# Tuning a minibinder against a bacterial bAvd-like domain

The target is a bAvd-like domain-containing protein from bacteria.

Target sequence: MALYYDLPVYRDTYALVLMLFKFTKEFPKEFKYSLAENMRRDALVLVRAIYRANKAENKQRELEDFMDGFELLKLEIRLCVDMKLLPMRKQAQLSALMGRIGRQVTGWKKANR

Starting binder: MTFDELEKAFRRAFKNPEKTSKEDLLKLLREMYNAAQSESKNEEEEEERALIIVKLYKKISKKFGVSEDFLSFIFDV

Structure prediction before any mutation:
């Protein structure tokens, strides 16, 4: 059993948390204590899901929970784009990182069927 | 095809709109995204290629007058 913080998917998901905290820090006041706060919380839930999946004998449940939360976060980011809160470079940074995370989780689920 | 080859193909196809559909251009962008994910040696290179793709997606959206949701496009399987 690998230490969870050495997992590439953990490192990338933690990086996503840092990126979202940084990006949402710059949001206008009307979004800081609603959308931004929700995104931060929802991103932290993803890190917890990785920790739980690493410890679990049956990882499928925890990885499915990760993917459900990941879809919610994508929706929240979509709202940010629609509200013009994320310029193109930030959209590019998110897409690159989240694409890598998604592939890693899909691979992890497949490896533990 | 490499990311650079796909980018050239996209730009050539984009200049010939009468012979190239919106769907063809979106397919090329998805192939570019996949190439960027597999070919990039570090995060900086991957992010710069993703920026190119975002910019090209915006060109498609402007040309065809469609709603823009790049992240939905990229994450849609």
């Amino acid at each position: 059993m690998a230490l969870y913080y050495d997992l590439p998917v953990y490192r990338d998901t933690y990086a996503l948390v840092l990126m979202l905290f940084k990006f949402t820090k710059e949001f206008p006041k009307e979004f800081k204590y609603s959308l931004a706060e929700n995104m931060r919380r929802d991103a932290l839930v993803l890190v917890r899901a990785i920790y739980r999946a690493n410890k679990a004998e049956n990882k499928q449940r925890e990885l499915e929970d990760f993917m459900d939360g990941f879809e919610l976060l994508k929706l929240e980011i979509r709202l940010c784009v629609d509200m013009k809160l994320l310029p193109m470079r930030k959209q590019a940074q998110l897409s690159a990182l989240m694409g890598r995370i998604g592939r890693q989780v899909t691979g992890w689920k497949k490896a533990n069927r | 095809m490499t990311f650079d080859e796909l980018e050239k193909a996209f730009r050539r196809a984009f200049k010939n709109p009468e012979k190239t559909s919106k769907e063809d251009l979106l397919k090329l962008l998805r192939e570019m995204y996949n190439a960027a994910q597999s070919e990039s040696k570090n995060e900086e290179e991957e992010e710069e290629r993703a920026l190119i793709i975002v910019k090209l997606y915006k060109k498609i959206s402007k040309k065809f007058g469609v709603s823009e949701d790049f992240l939905s496009f990229i994450f849609d399987v």

All structures and changes in binding described here come from prediction, not from experiment.

## The central helical face and its edge at target M88

Step 1 makes two swaps in the starting binder, Q37L and L71F, and the predicted effect is strongly negative. Binder Q37, on helix 2, hydrogen bonds to target R103 and the backbone of target A96 and R100, which a leucine side chain cannot do. Binder L71, on helix 4, rests against target V81 and S95. The variant cannot be placed reliably, so there are no new contacts to show which swap matters.

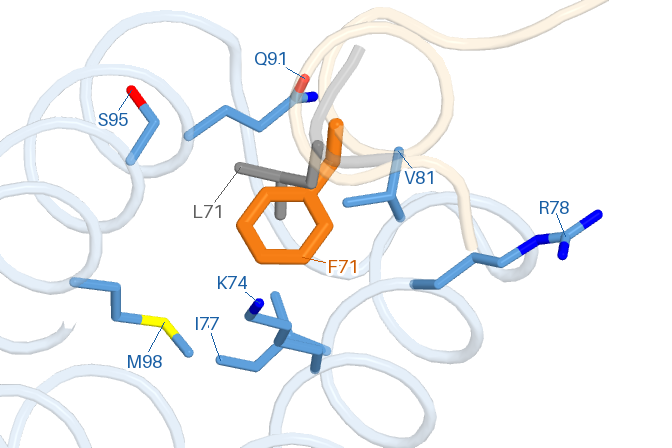
L71F near target K74, I77, R78 and M98, with the old side chain gray, the new one orange and target residues blue. In every panel, a dashed line is a polar contact in that particular model; some don't hold up in repeat predictions, and the text doesn't count them.

Step 2 tries Y33T with L51W, a pair computed to be highly unfavorable. Binder Y33 on helix 2 touches target S95 and hydrogen bonds to its backbone, while binder L51 on helix 3 sits against target M88, R89 and A92. Threonine may be too short and tryptophan too bulky, but no dependable model of the complex emerges. The starting design remains the incumbent, meaning the best so far.

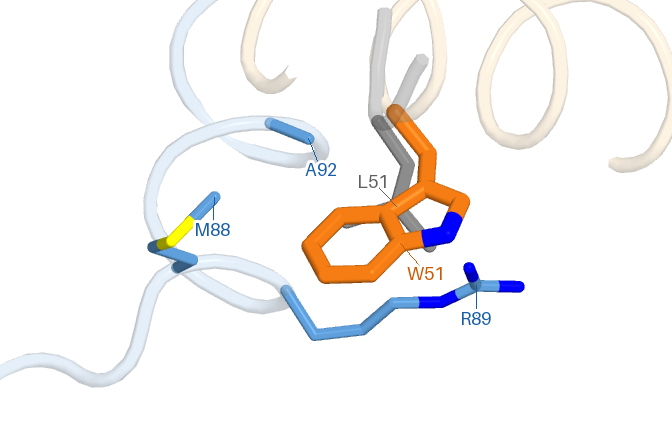
L51W beside target M88, R89 and A92.

Step 3 combines A50V with L71F and is predicted to be beneficial. On helix 3, valine keeps alanine's contact with target A92 and also reaches A96. Binder F71 trades target V81 and S95 for K74, I77 and M98, and binder F75 picks up target S95. Both larger side chains plausibly bury more nonpolar surface, and this becomes the incumbent. Since L71F also appears in step 1, its fate evidently depends on the accompanying swap.

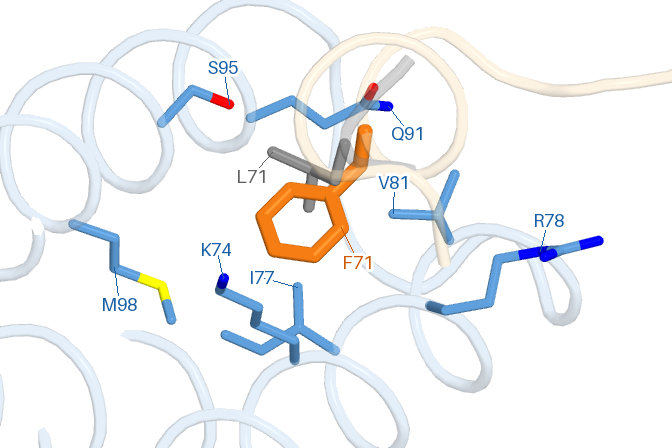
L71F among target K74, I77, V81, S95 and M98.

In step 4, L51I and K58F, both on helix 3, have a large negative predicted effect. Binder L51 lies against target M88, R89 and A92, whereas binder K58 only grazes that methionine. Isoleucine branches closer to the backbone than leucine and may fit poorly, but the complex is too uncertain to separate that from the added ring.

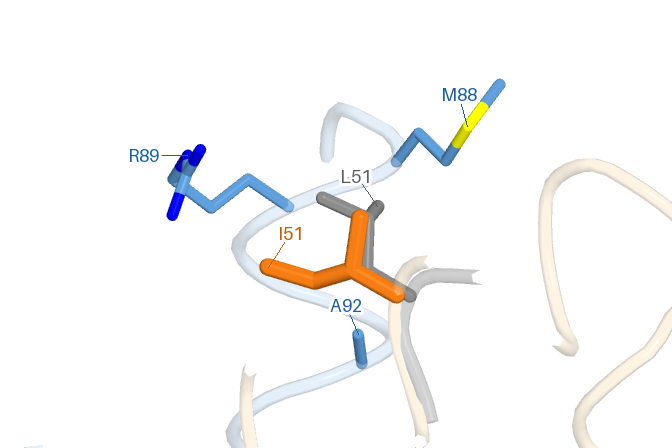
L51I next to target M88, R89 and A92.

## The charged rims around target R100 and R78

Step 5 introduces E46Q and D69S, and the result is computed to be strongly favorable. On helix 3, binder Q46 stays against target A96 and replaces a salt bridge to target R100 with packing and a hydrogen bond. In the loop before helix 4, binder D69 pairs with target R78 but also lies near the negative target D82; serine only brushes target V81 and D82.

Relief of that repulsion may outweigh the lost salt bridges, which are often worth little when exposed to water, though neither swap is tested alone. Both are carried forward.

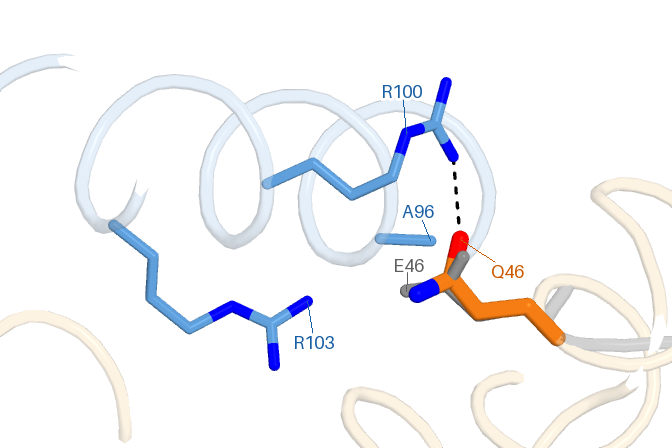
E46Q with target A96, R100 and R103.

Step 6, Q37E plus the reversal S69D, is predicted to be severely deleterious. Binder E37 forms a salt bridge with target R103 but loses glutamine's hydrogen bond to the target A96 backbone. Binder D69 regains target R78, along with its uncomfortable closeness to target D82. The likely lesson is that a new salt bridge need not repay what an acid costs in its surroundings.

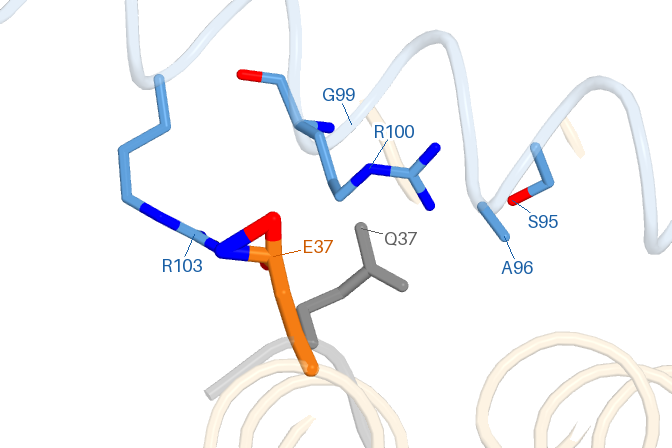
Q37E near target A96, G99, R100 and R103.

## Packing along binder helices 3 and 4

For step 7, L51Y and V54A together are predicted to be neutral. Tyrosine covers the same target M88, R89 and A92 as leucine. Alanine keeps target M88 but no longer reaches A92, and binder K58 settles against the methionine. A larger residue may be offsetting a smaller one a helical turn away. The incumbent is kept.

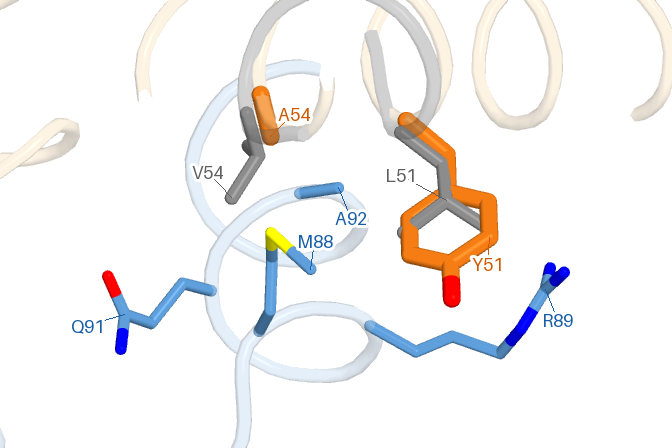
L51Y and V54A facing target M88, R89, Q91 and A92.

Step 8 brings in S72Y and V77H, with a sharply negative predicted effect. On helix 4, tyrosine leans on target R78 where serine offers it a hydrogen bond. Binder V77, the last residue of the chain, touches target K74 and R78 and bonds to that arginine through its backbone; histidine makes no lasting contact. Binder F71 also loses target K74, so the terminal valine may help seat this whole end.

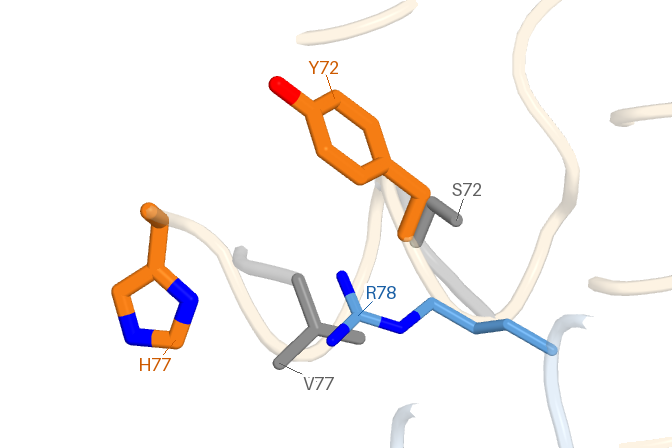
V77H and S72Y near target R78, with the old binder overlaid on the new pose.

Q37D and F75Y, in step 9, are computed to be very unfavorable. Like glutamate before it, aspartate pairs with target R103 and gives up the target A96 backbone. On helix 4, binder F75 lies across target K74, S95, M98 and G99. Tyrosine hydrogen bonds to the backbone of target S95 and G99 but keeps only the packing on K74, and binder V77 loosens its hold. The added hydroxyl may be pulling the ring away from target M98.

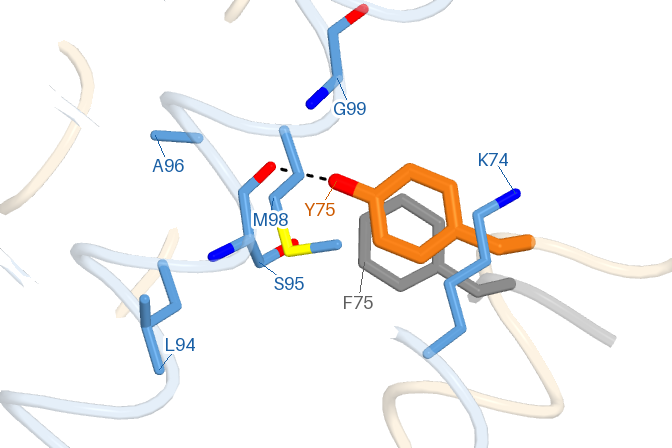
F75Y among target K74, S95, M98 and G99.

Step 10 places E43I and K58I at opposite ends of helix 3, and predicted binding is essentially unchanged. Binder I43 exchanges a salt bridge with target R100 for packing on target A96, L97 and R100, and removes a like charge near target D12. Binder I58 meets target M88. Meanwhile binder Q37 loses target A96, so gains and losses perhaps cancel. Neither swap is retained.

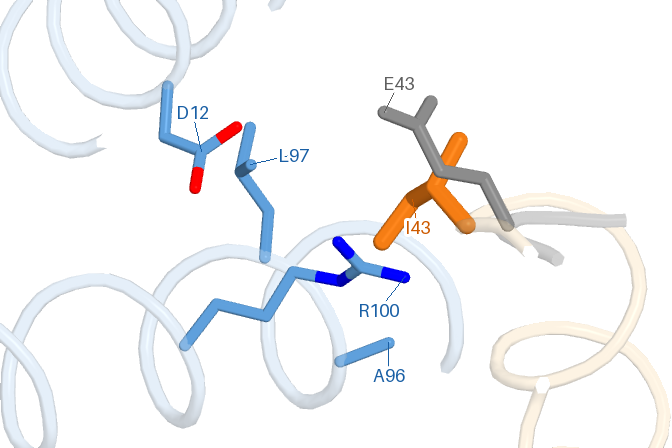
E43I with target D12, A96, L97 and R100.

The predicted effect of step 11, E47L with F71Y, is strongly negative. On helix 3, leucine keeps glutamate's contact with target Q93 and adds A92. Binder Y71 hydrogen bonds to the target K74 backbone and reaches V81, but leaves M98. Farther off, binder E48 loses its salt bridge to target R89, and binder L51 loses target M88. As in step 9, a hydroxyl may be unwelcome on a ring that otherwise lies against methionine.

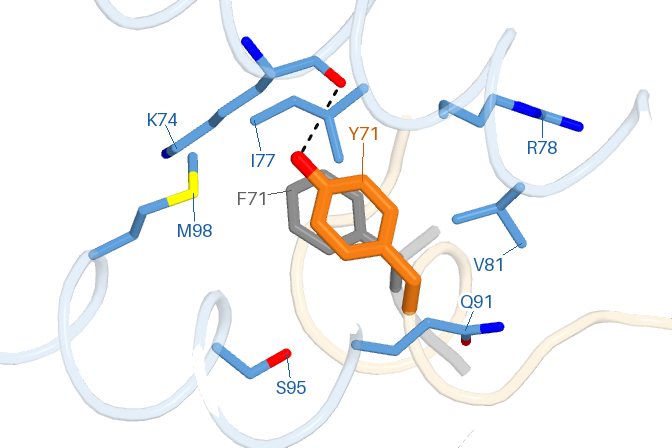
F71Y among target K74, I77, R78, V81 and M98.

Step 12 pairs Q37L with E47A and comes out neutral in the prediction. Binder L37 gives up glutamine's hydrogen bonding but rests on target A96, G99 and R103, while binder N34 and S38 take over bonding to that arginine. Binder A47 still touches target Q93. The incumbent stays, but leucine at position 37 is tolerated in this setting, so lost hydrogen bonds are an incomplete explanation of step 1.

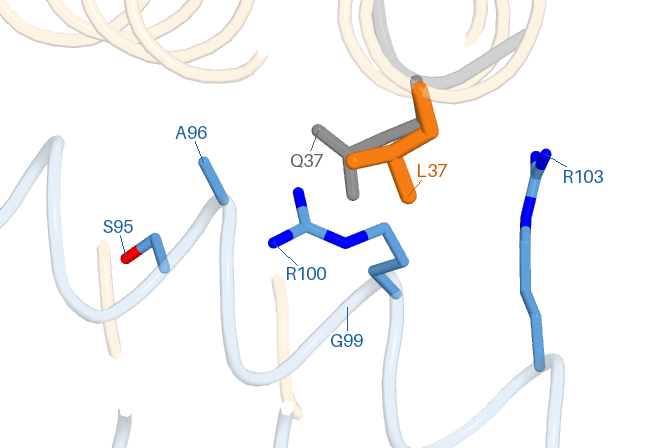
Q37L beside target A96, G99, R100 and R103.

Step 13 tests E47F and F75L, which are predicted to be highly deleterious. Binder F47 extends from target Q93 onto R89 and A92. Binder L75, however, retains only target M98, giving up K74, S95 and G99, and binder Q37 and Q46 both come away from target A96. Extra coverage on helix 3 apparently cannot replace the broad, flat ring on helix 4.

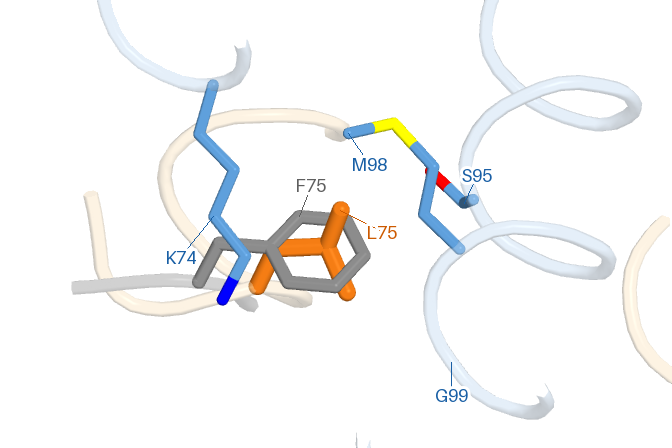
F75L with target K74, S95, M98 and G99.

## The patch at target A92 and the binder's periphery

In step 14, L51V and F70N are computed to be strongly unfavorable. Valine holds none of leucine's contacts with target M88, R89 and A92, and asparagine on helix 4 loses phenylalanine's faint touch on target S95. The binder sits differently on the target. Valine may be too short to anchor helix 3, or binder F70 may support the binder's own fold.

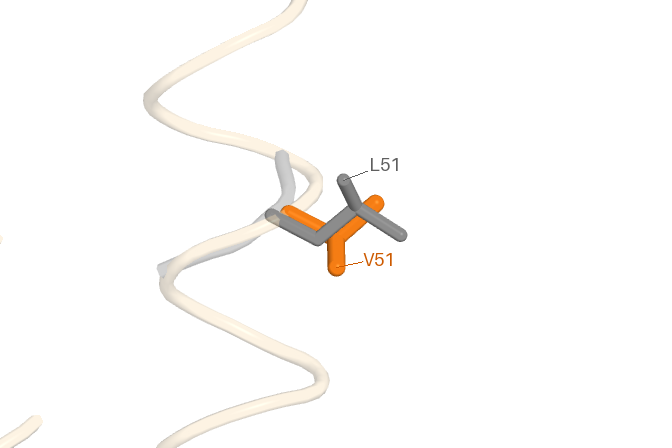
L51V, with the old binder superimposed on the new pose and no target residue near enough to draw.

Step 15 makes L29A on helix 2 and N42S in the following loop, and the predicted effect is positive. Neither binder position has a persistent contact with the target before or after, so the contacts do not explain the gain. Both swaps join the incumbent.

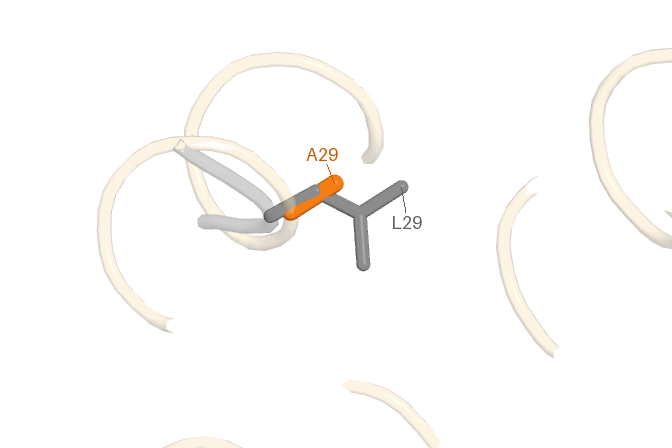
L29A, with no target residue close enough to show.

V54T and F70Q follow in step 16 and are predicted to be very deleterious. Binder V54 nestles against target M88 and A92, whereas threonine, similar in shape but polar, only skims target M88 and R89. Binder Q70 loses the slight contact with target S95, and the binding arrangement shifts. Both steps that make position 70 polar move the binder, but both also alter helix 3, leaving the cause open.

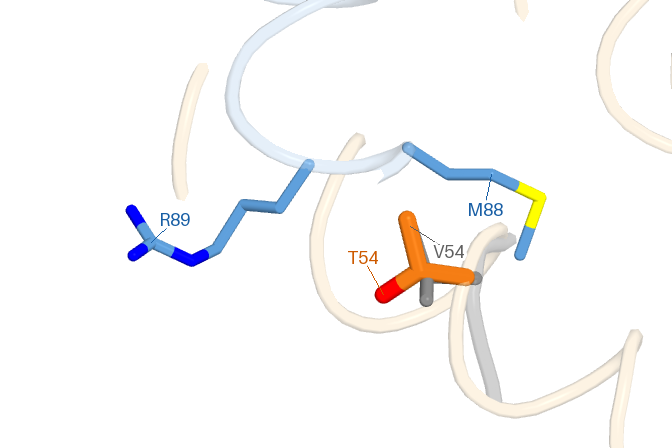
V54T near target M88 and R89, with the old binder laid over the new pose.

## Target R100 and the binder's C-terminal contacts

Step 17, Q46M with V77W, has a large negative predicted effect. Methionine stays on target A96 but loses glutamine's packing and hydrogen bond with target R100. Binder V77 in the incumbent lies against target K74, L75 and R78, while tryptophan merely grazes target G99. Binder Y33 and Q37 lose contacts too. Together with step 8, this suggests that rings fit poorly at the terminus.

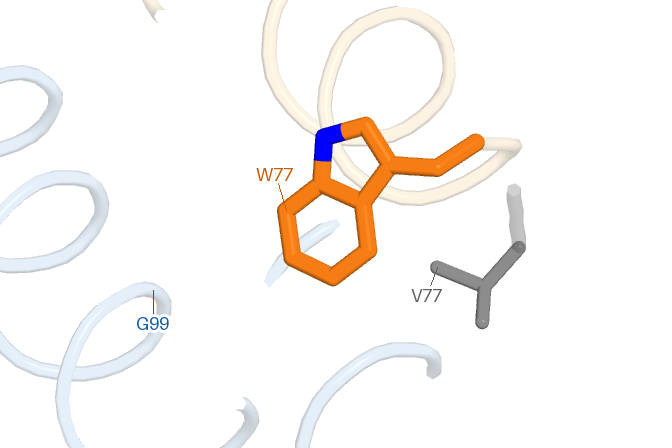
V77W and target G99, with the old binder overlaid on the new pose.

Step 18 combines Q46Y and L51Y, and the pair is computed to be highly unfavorable. Binder Y46 touches target A96 and bonds to its backbone but lets go of target R100, while binder Y33 and Q37 again lose contacts. Binder Y51 preserves leucine's footprint on target M88, R89 and A92. Because L51Y is tolerated in step 7, suspicion falls on Q46Y, although that earlier variant also carries the smaller A54.

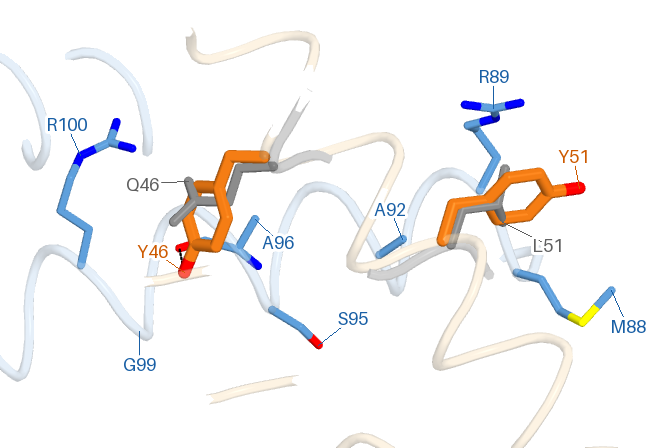
Q46Y and L51Y along target M88, R89, A92, A96 and R100.

In step 19, V50F and F75L are predicted to be severely deleterious. Binder V50 fits against target A92 and A96, where a phenyl ring may be too large. Binder F75 spans target K74, S95, M98 and G99, a surface that leucine fails to cover in step 13. No trustworthy bound structure results, so both explanations remain tentative.

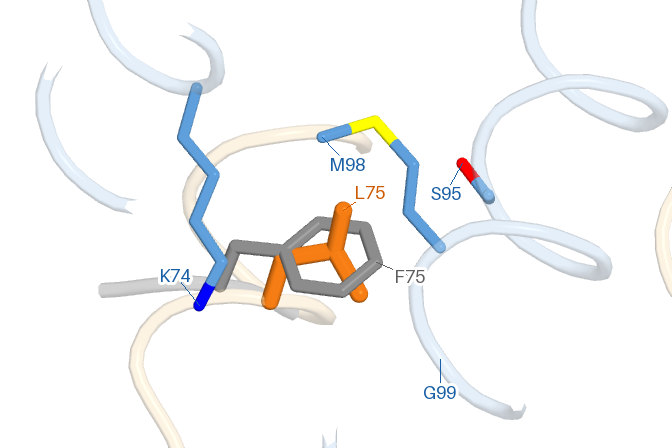
F75L near target K74, S95, M98 and G99.

## The whole interface

The best design overall is the incumbent from step 15, carrying L29A, N42S, E46Q, A50V, D69S and L71F. Its interface is modelled with confidence, and it is predicted to bind far better than the start.

Final binder: MTFDELEKAFRRAFKNPEKTSKEDLLKLAREMYNAAQSESKSEEEQEERVLIIVKLYKKISKKFGVSESFFSFIFDV

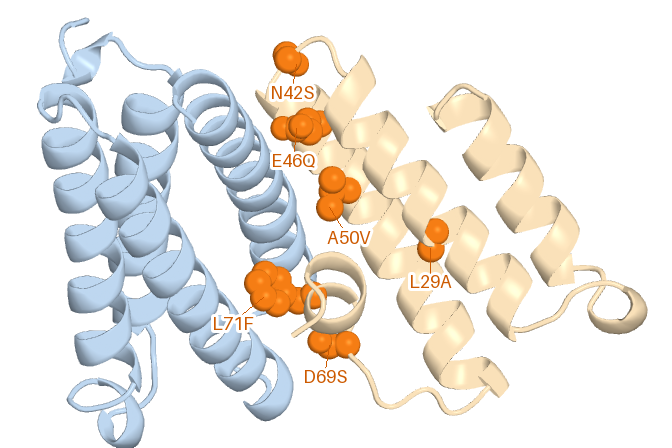
The whole final complex, with the target pale blue, the binder pale orange and side chains that differ from the start as orange spheres.

Since swaps always come in pairs, preferences at single positions are inferences. The predictions favor phenylalanine at binder positions 71 and 75, against target K74 and M98, and a compact valine at binder position 77 beside target R78. On helix 3 they favor medium-sized nonpolar residues, V50, L51 and V54, over target M88, A92 and A96, with the Y51 and A54 combination also tolerated.

Around that core, the predictions favor neutral polar side chains: binder Y33 at target S95, binder Q46 at target R100, and binder S69 near target D82. Binder position 37 suits glutamine, or leucine in some settings. They disfavor designs with acids at binder positions 37 or 69, tyrosine at 71 or 75, leucine at 75, rings at 50 or 77, valine, isoleucine or tryptophan at 51, polar residues at 54 and 70, or methionine or tyrosine at 46. An added salt bridge or hydrogen bond that comes at the cost of existing packing is generally predicted to be a poor trade on this target.